Antibody variants against signal recognition particle 19 kDa protein

A tyrosine on a strand, beside a helix bearing isoleucines and charged side chains, marks this site on the signal recognition particle 19 kDa protein from Desulfurococcales. The binder is an antibody Fv. Every structure and every effect on binding described here is predicted by computation rather than measured.

Target sequence: MSRDYKGRKIVIYPQYIDSTIPRSRGRRIPRNLAVSKPKIEEIIKAANELGLNPQYEESAYPKYWWMKGRVIVDKVGSKLNTLKIIAKKIKDLRK

Starting design: VH: QVQLVQSGAEVKKPGASVKVSCKASGYTSKYYYINWMRQAPGQGLEWMGWISLSDGDTTYADKFQGRVTFTLDTSISTAYMELSRLRSDDTAVYYCARPKYSSRSYFAYWGQGTLVTVSS VL: DVVMTQSPLSLPVTLGQPASISCRSSQSLDYAGVARFLHWYLQKPGQSPQLLIYLASKRASGVPDRFSGSGSGTDFTLKISRVEAEDVGVYYCMQSLNGLSTFGQGTKLEIK

Modelled complex:
């Protein structure tokens, strides 16, 4: 039986998976795995397709004041893995 | 906290349309979904579809495609379900429901239900 | 369309005893080994449905720990370890794969 998934969540800011943002400005995954200018709506849709129980929060990331809002999702493996599968799902949904 | 209040019971004739409202109160993130279900007397639950509050995107169950329309008035936090060309077998209690957060997969909050009676 | 089949459809149970409800789907509800798109609701007499279990095994807020969900693929089970009088009602499973939902027929649980 799986352990409690609710206690294991991550926060996703759009810049974490944005291929137009250098790593020094917040990208957290390799550029070739990222997507251009992901929207909050796309992150939510991807998380819903993956069953990751998304929650939207109006929150400014302090380092990147121009980027507002974030999505909290259930973690799949590592934070990095979760970011990668969300980005991949967004790519698939854009096709 | 989150509360969904639906419009009152309606009696309609076959061939008419009905529009049921569902007003949300409590936490009001724009990133959530309103789902619509119905339950005929003595029968089980039947899913009709959902509408996304963030962009108005809709999905309708195949059975209702072409007869049902979901709309929003975000200024008053209200979703609407309109069912047209009513038949006697559309007599049912209609429910709106939403998830706790931005999920679309399961329904944590339900309205009280709206009885729609279609007289033959 | 995904077809959901519940068994039993009627479940008389002695107060304080365990109960088990089965739900089968016509196709797998597992997505990528990550999520299982199967949920359970209880509709008490005269009330709106209420969420009990989501994503196969997660209890909704306020649901007692005597309720548990399990299963994967096409076979899912809701268990009540000790039935109480307040548990009377109709239990529905629901699948939500690909954003399209289907309910099972319902299982009427009653105290015998």
């Amino acid at each position: 039986m799986s352990r409690d998934y609710k206690g294991r969540k991550i926060v996703i800011y759009p810049q974490y998976i944005d291929s137009t943002i250098p790593r020094s400005r917040g990208r957290r995954i390799p550029r070739n795995l990222a997507v251009s200018k992901p929207k909050i709506e796309e992150i939510i849709k991807a998380a819903n397709e993956l069953g990751l129980n998304p929650q939207y929060e109006e929150s400014a990331y302090p380092k990147y004041w121009w980027m507002k809002g974030r999505v909290i999702v259930d973690k799949v493996g590592s934070k990095l893995n979760t970011l990668k599968i969300i980005a991949k799902k967004i790519k698939d949904l854009r096709k | 906290q989150v509360q969904l209040v639906q419009s009152g019971a309606e009696v309609k004739k076959p061939g008419a349309s009905v529009k049921v409202s569902c007003k949300a109160s409590g936490y009001t993130s724009k990133y959530y979904y309103i789902n619509w279900m119905r339950q005929a007397p003595g029968q089980g639950l039947e899913w009709m579809g959902w509408i996304s509050l963030s962009d108005g995107d809709t999905t309708y169950a195949d059975k209702f495609q072409g007869r049902v329309t979901f709309t929003l008035d975000t200024s008053i936090s209200t979703a609407y379900m309109e069912l047209s060309r009513l038949r006697s077998d559309d007599t049912a209690v209609y429910y709106c429901a939403r998830p706790k957060y931005s999920s679309r997969s399961y329904f944590a909050y339900w309205g009280q239900g709206t009885l729609v009676t279609v007289s033959s | 369309d995904v077809v959901m089949t519940q068994s039993p459809l009627s479940l008389p149970v002695t107060l304080g005893q365990p109960a088990s409800i089965s739900c089968r789907s016509s196709q797998s509800l597992d997505y990528a080994g990550v999520a299982r798109f199967l949920h359970w609701y209880l509709q008490k007499p005269g009330q709106s449905p209420q969420l009990l279990i989501y994503l196969a095994s997660k209890r909704a807020s306020g649901v007692p720990d005597r309720f548990s969900g399990s299963g994967s693929g096409t076979d899912f089970t809701l268990k009540i370890s000790r039935v109480e009088a307040e548990d009377v009602g109709v239990y529905y499973c629901m699948q939500s794969l690909n954003g399209l939902s289907t309910f099972g027929q319902g299982t009427k649980l009653e105290i015998k």

Numbering is sequential along each chain. Binder residues are labelled heavy-chain or light-chain, and each mutant is made from and compared with the reference, the best design so far.

The first mutant has threonine in place of heavy-chain Ser29, which grazes target Tyr56 from CDR-H1, and tryptophan in place of light-chain Val34, which rests on target Val76 from CDR-L1. It is superior by the score and becomes the reference. The threonine packs against Tyr56, while the tryptophan covers target Leu52, Val76 and Ile85 and hydrogen-bonds to the Leu50 backbone. Fuller hydrophobic contact probably helps, though neither substitution is tested alone.

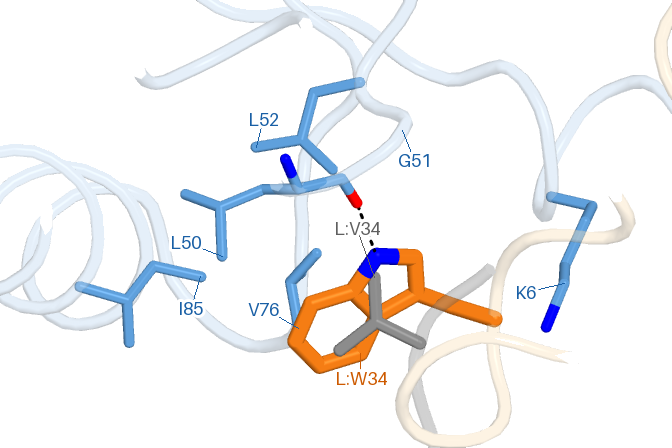
Tryptophan (orange) in place of light-chain Val34 (gray), with target Leu50, Leu52, Val76 and Ile85 (blue). Here and below, any dashes link polar atoms that lie close in one sampled model; the description keeps to bonds found in a majority of the models.

Phenylalanine goes in place of heavy-chain Ser102 in CDR-H3. The serine lies against target Ile44 and Pro54, hydrogen-bonding through its backbone to Asn48 and the Pro54 backbone, and through its hydroxyl to the Tyr56 backbone. By the score, this mutant is far inferior. The binder shifts, the ring settles on target Glu41 and Lys45, and CDR-H1 loses contacts. The serine's niche seems too small for a ring.

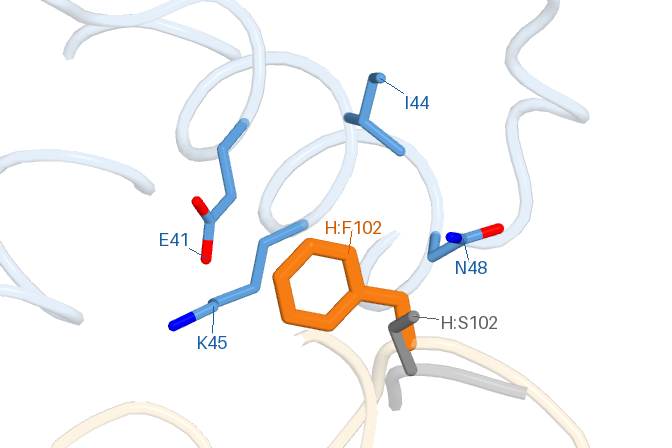
Overlay of phenylalanine in place of heavy-chain Ser102, with target Glu41, Ile44, Lys45 and Asn48.

Tyrosine in place of heavy-chain Ser102 exchanges the small side chain beside target Pro54 for a ring with a hydroxyl. The result is far inferior by the score. The binder moves again, leaving the tyrosine against target Lys45. A hydroxyl so far from the backbone presumably cannot stand in for serine's.

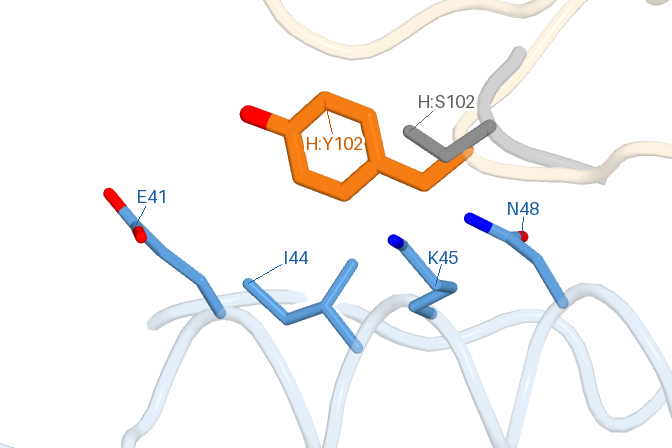
Overlay of tyrosine in place of heavy-chain Ser102, with target Glu41, Ile44, Lys45 and Asn48.

The next mutant pairs glutamine in place of heavy-chain Tyr31 with asparagine in place of heavy-chain Arg104. The CDR-H1 tyrosine spans target Ile40, Glu41, Ile44 and Tyr56; the CDR-H3 arginine contacts target Asn48 and forms a salt bridge with Glu49. The pair scores as far inferior. No reliable pose emerges, plausibly because aromatic packing and a charge pair disappear together.

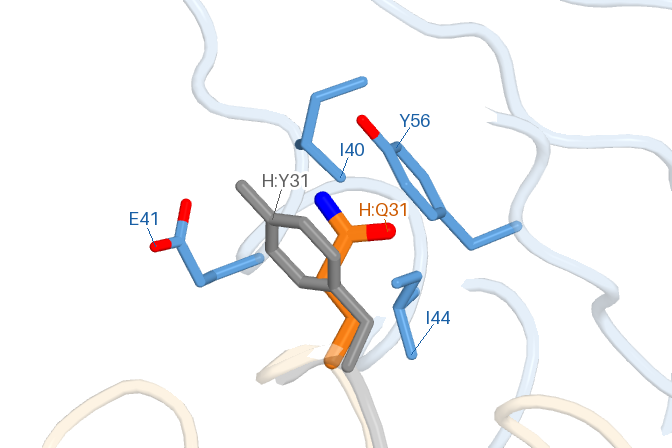
Glutamine in place of heavy-chain Tyr31, set on the reference pose with target Ile40, Glu41, Ile44 and Tyr56.

Glycine in place of heavy-chain Tyr101, which leans on target Gln55, accompanies phenylalanine in place of heavy-chain Ser102, beside target Ile44 and Pro54. This mutant is far inferior by the score, and its placement is uncertain. A flexible neighbour apparently does not make room for the ring.

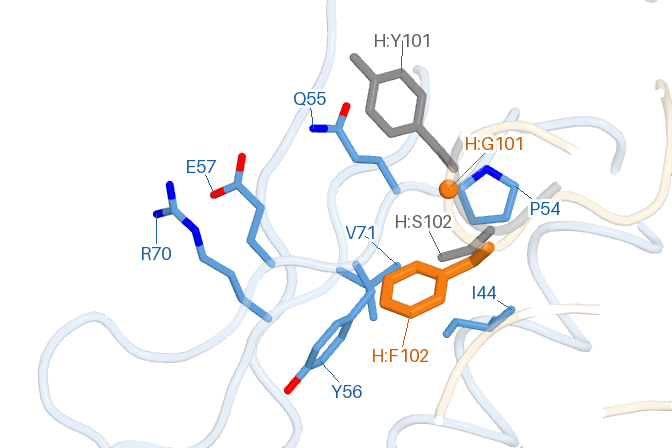
Glycine and phenylalanine in place of heavy-chain Tyr101 and Ser102, set on the reference pose with target Ile44, Pro54, Gln55 and Tyr56.

Histidine goes in place of heavy-chain Ser103, a CDR-H3 residue in light contact with target Asn48, Asn53 and Pro54. The score rates it inferior. The histidine hydrogen-bonds to Asn53 and packs against it and Pro54, but light-chain Ala35 and Leu55 lose contact with target Gly51 and Asn53. Its bulk may crowd the light chain.

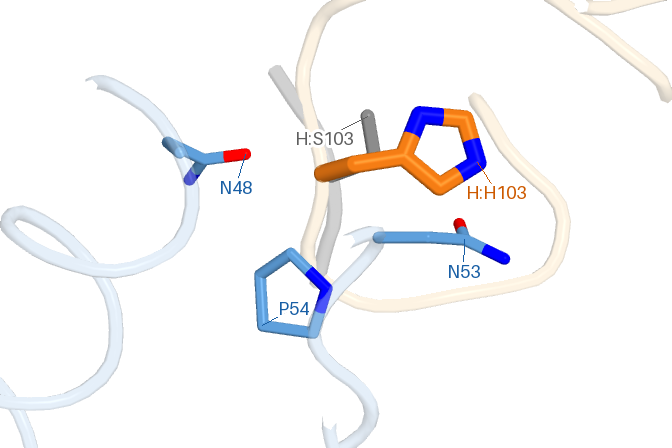
Histidine in place of heavy-chain Ser103, with target Asn48, Asn53 and Pro54.

Aspartate in place of heavy-chain Ser102 puts a carboxylate where the hydroxyl meets the target Tyr56 backbone. It is far inferior by the score. In a displaced pose, the aspartate only brushes target Ile44, Lys45, Asn48 and Glu49. This snug site probably tolerates buried charge as poorly as bulk.

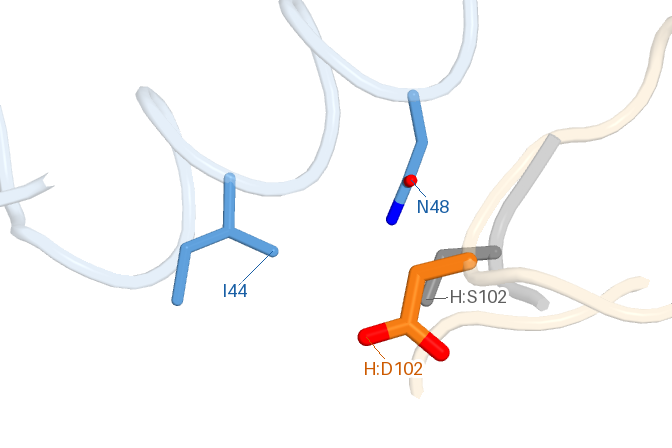
Overlay of aspartate in place of heavy-chain Ser102, with target Ile44 and Asn48.

Alanine in place of heavy-chain Tyr31 removes the ring lying across target Ile40, Glu41, Ile44 and Tyr56. By the score it is far inferior, and no dependable pose is found. A methyl group likely leaves too much of this patch uncovered.

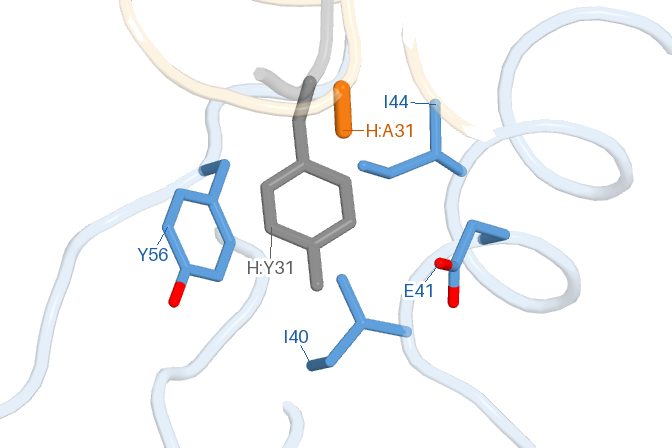
Alanine in place of heavy-chain Tyr31, set on the reference pose with target Ile40, Glu41, Ile44 and Tyr56.

Phenylalanine goes in place of heavy-chain Ser52, a CDR-H2 residue with no consistent target contact. The mutant is superior by the score and becomes the reference. The ring reaches target Glu41, Ile44 and Lys45, apparently filling vacant space against the helix. Target Glu41 gains a hydrogen bond from heavy-chain Ser54 and loses a salt bridge with heavy-chain Lys30.

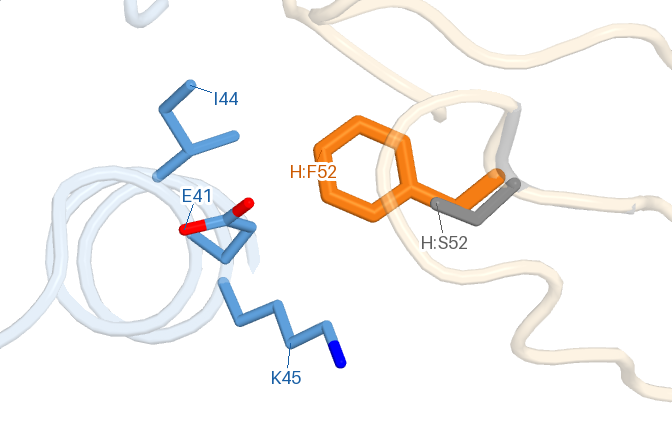
Phenylalanine in place of heavy-chain Ser52, with target Glu41, Ile44 and Lys45.

Isoleucine in place of heavy-chain Arg104, the partner of target Asn48 and Glu49, comes with valine in place of light-chain Trp34, which covers target Leu52, Val76 and Ile85. The combination is inferior by the score. Isoleucine keeps the Asn48 contacts without the salt bridge, and valine only skims target Leu50, Leu52 and Val76. Either loss could be responsible.

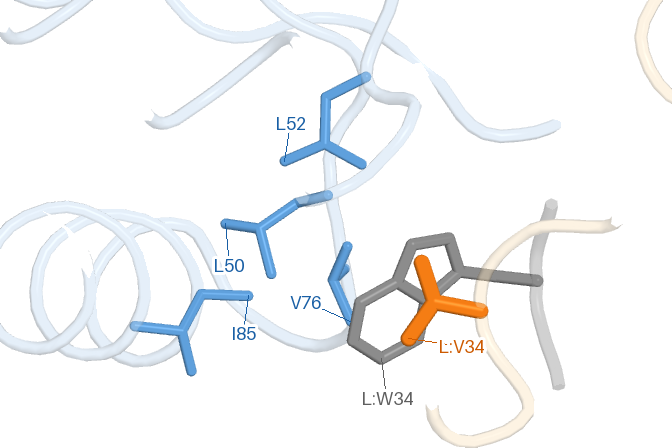
Valine in place of light-chain Trp34, with target Leu50, Leu52, Val76 and Ile85.

Another mutant has leucine in place of heavy-chain Phe52, which lies on target Glu41, Ile44 and Lys45, and aspartate in place of heavy-chain Ser102, beside target Pro54. It scores as far inferior and cannot be placed reliably. The aspartate is very costly alone, so it may explain the result; leucine's share is unknown.

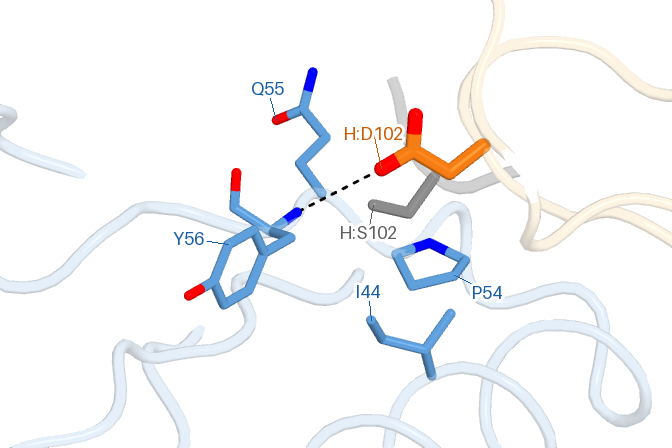
Aspartate in place of heavy-chain Ser102, with target Ile44, Pro54, Gln55 and Tyr56.

Arginine in place of heavy-chain Ser102 brings a long, positive side chain to the contact with target Ile44, Pro54 and Tyr56. The score rates it far inferior, and the pose is unresolved. Like the other replacements, it probably outgrows the space and forfeits the hydroxyl's hydrogen bond.

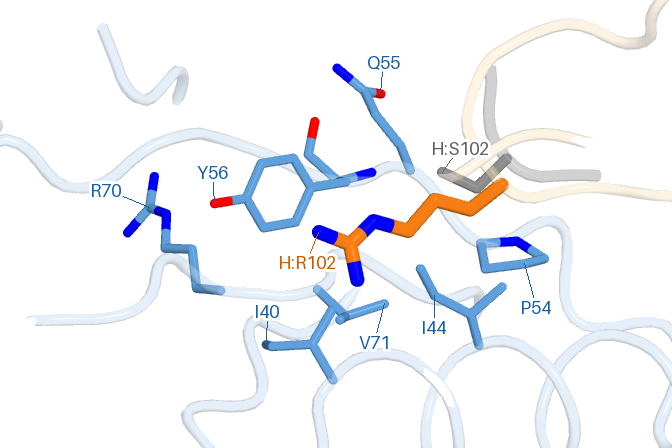
Arginine in place of heavy-chain Ser102, set on the reference pose with target Ile44, Pro54, Gln55 and Tyr56.

Glycine goes in place of light-chain Asn98, which grazes target Glu49 from CDR-L3. The mutant is about level by the score, so the reference stays. Glycine makes no lasting contact, suggesting that the asparagine contributes little.

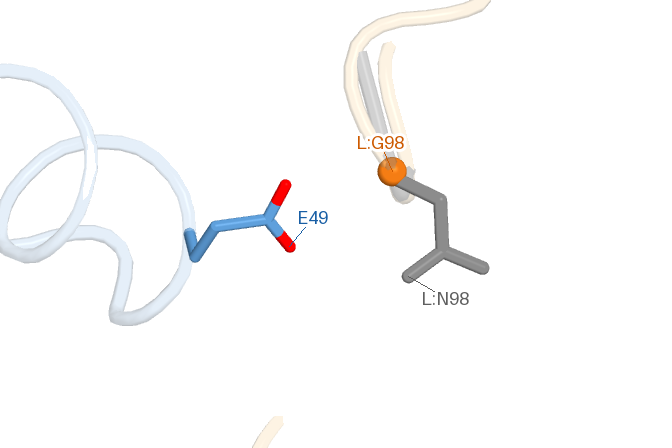
Glycine in place of light-chain Asn98, with target Glu49.

Phenylalanine in place of light-chain Tyr31 removes the hydroxyl from a CDR-L1 ring resting on target Leu50. The score is essentially unchanged, and the tyrosine is retained. Phenylalanine sits against target Glu49 and Leu50, so the hydroxyl appears dispensable.

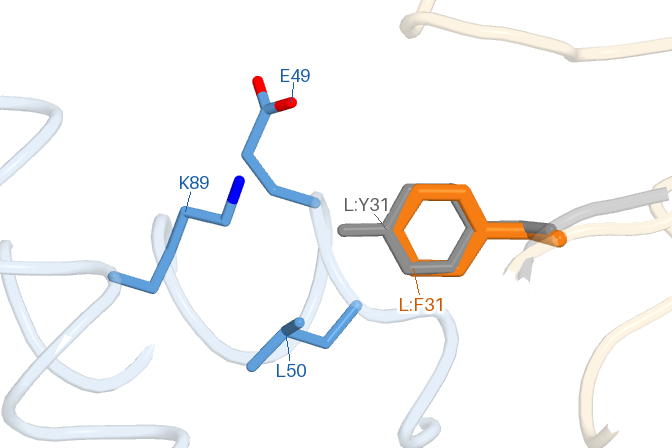
Phenylalanine in place of light-chain Tyr31, with target Glu49, Leu50 and Lys89.

Valine in place of heavy-chain Tyr31 offers a branched side chain where the ring meets target Ile40, Glu41, Ile44 and Tyr56. It is inferior by the score. Valine holds no stable target contact and, like alanine, seems too short for the patch.

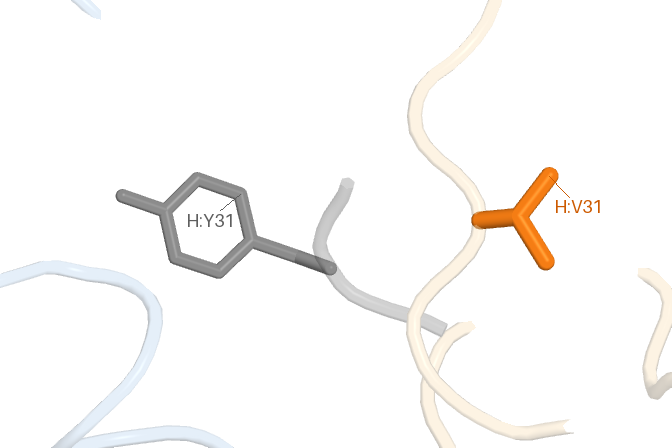
Overlay of valine in place of heavy-chain Tyr31, with no target residue near enough to draw.

Glycine goes in place of heavy-chain Pro99, at the base of CDR-H3 and without persistent target contact. This mutant is superior by the score and becomes the reference. Glycine makes no regular contact either, and a backbone hydrogen bond between heavy-chain Ser103 and target Pro54 is lost. The contacts do not explain the gain, though a freer loop might.

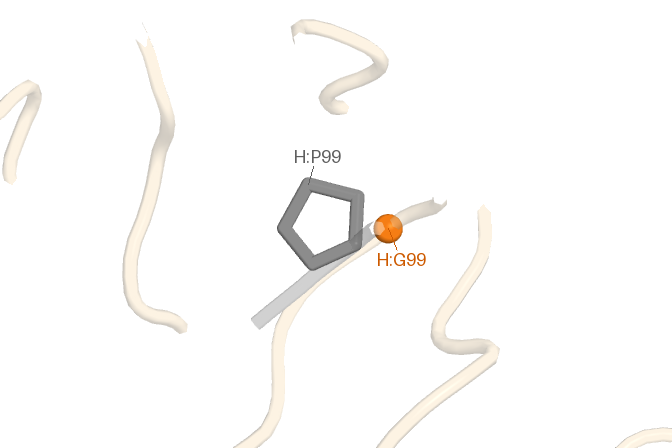
Glycine in place of heavy-chain Pro99, with no target residue near enough to draw.

The best design carries heavy-chain Thr29, Phe52 and Gly99 with light-chain Trp34. It is far superior to the start by the score, and its interface is predicted with confidence.

Final design: VH: QVQLVQSGAEVKKPGASVKVSCKASGYTTKYYYINWMRQAPGQGLEWMGWIFLSDGDTTYADKFQGRVTFTLDTSISTAYMELSRLRSDDTAVYYCARGKYSSRSYFAYWGQGTLVTVSS VL: DVVMTQSPLSLPVTLGQPASISCRSSQSLDYAGWARFLHWYLQKPGQSPQLLIYLASKRASGVPDRFSGSGSGTDFTLKISRVEAEDVGVYYCMQSLNGLSTFGQGTKLEIK

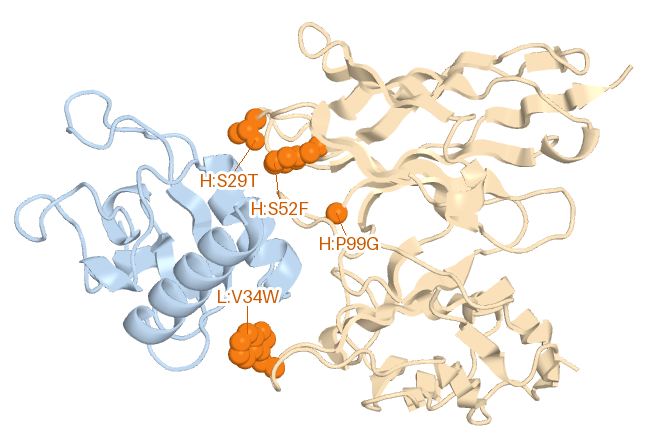
The final complex, with the target pale blue, the binder pale orange and side chains that differ from the start as orange spheres.

The predictions favor serine at heavy-chain 102, tucked against target Ile44 and Pro54 and bonded to the Tyr56 backbone. Around it they favor aromatic rings at heavy-chain 31 and 52, on the helix bearing target Ile44. Tryptophan at light-chain 34 over the target's Leu52, Val76 and Ile85, threonine at heavy-chain 29, and arginine at heavy-chain 104 facing target Glu49 have support only from paired substitutions. Glycine is preferred to proline at heavy-chain 99, while light-chain 31 accepts tyrosine or phenylalanine. For predicted binding, the changes to avoid are bulk or charge at heavy-chain 102, short side chains at heavy-chain 31 and histidine at heavy-chain 103.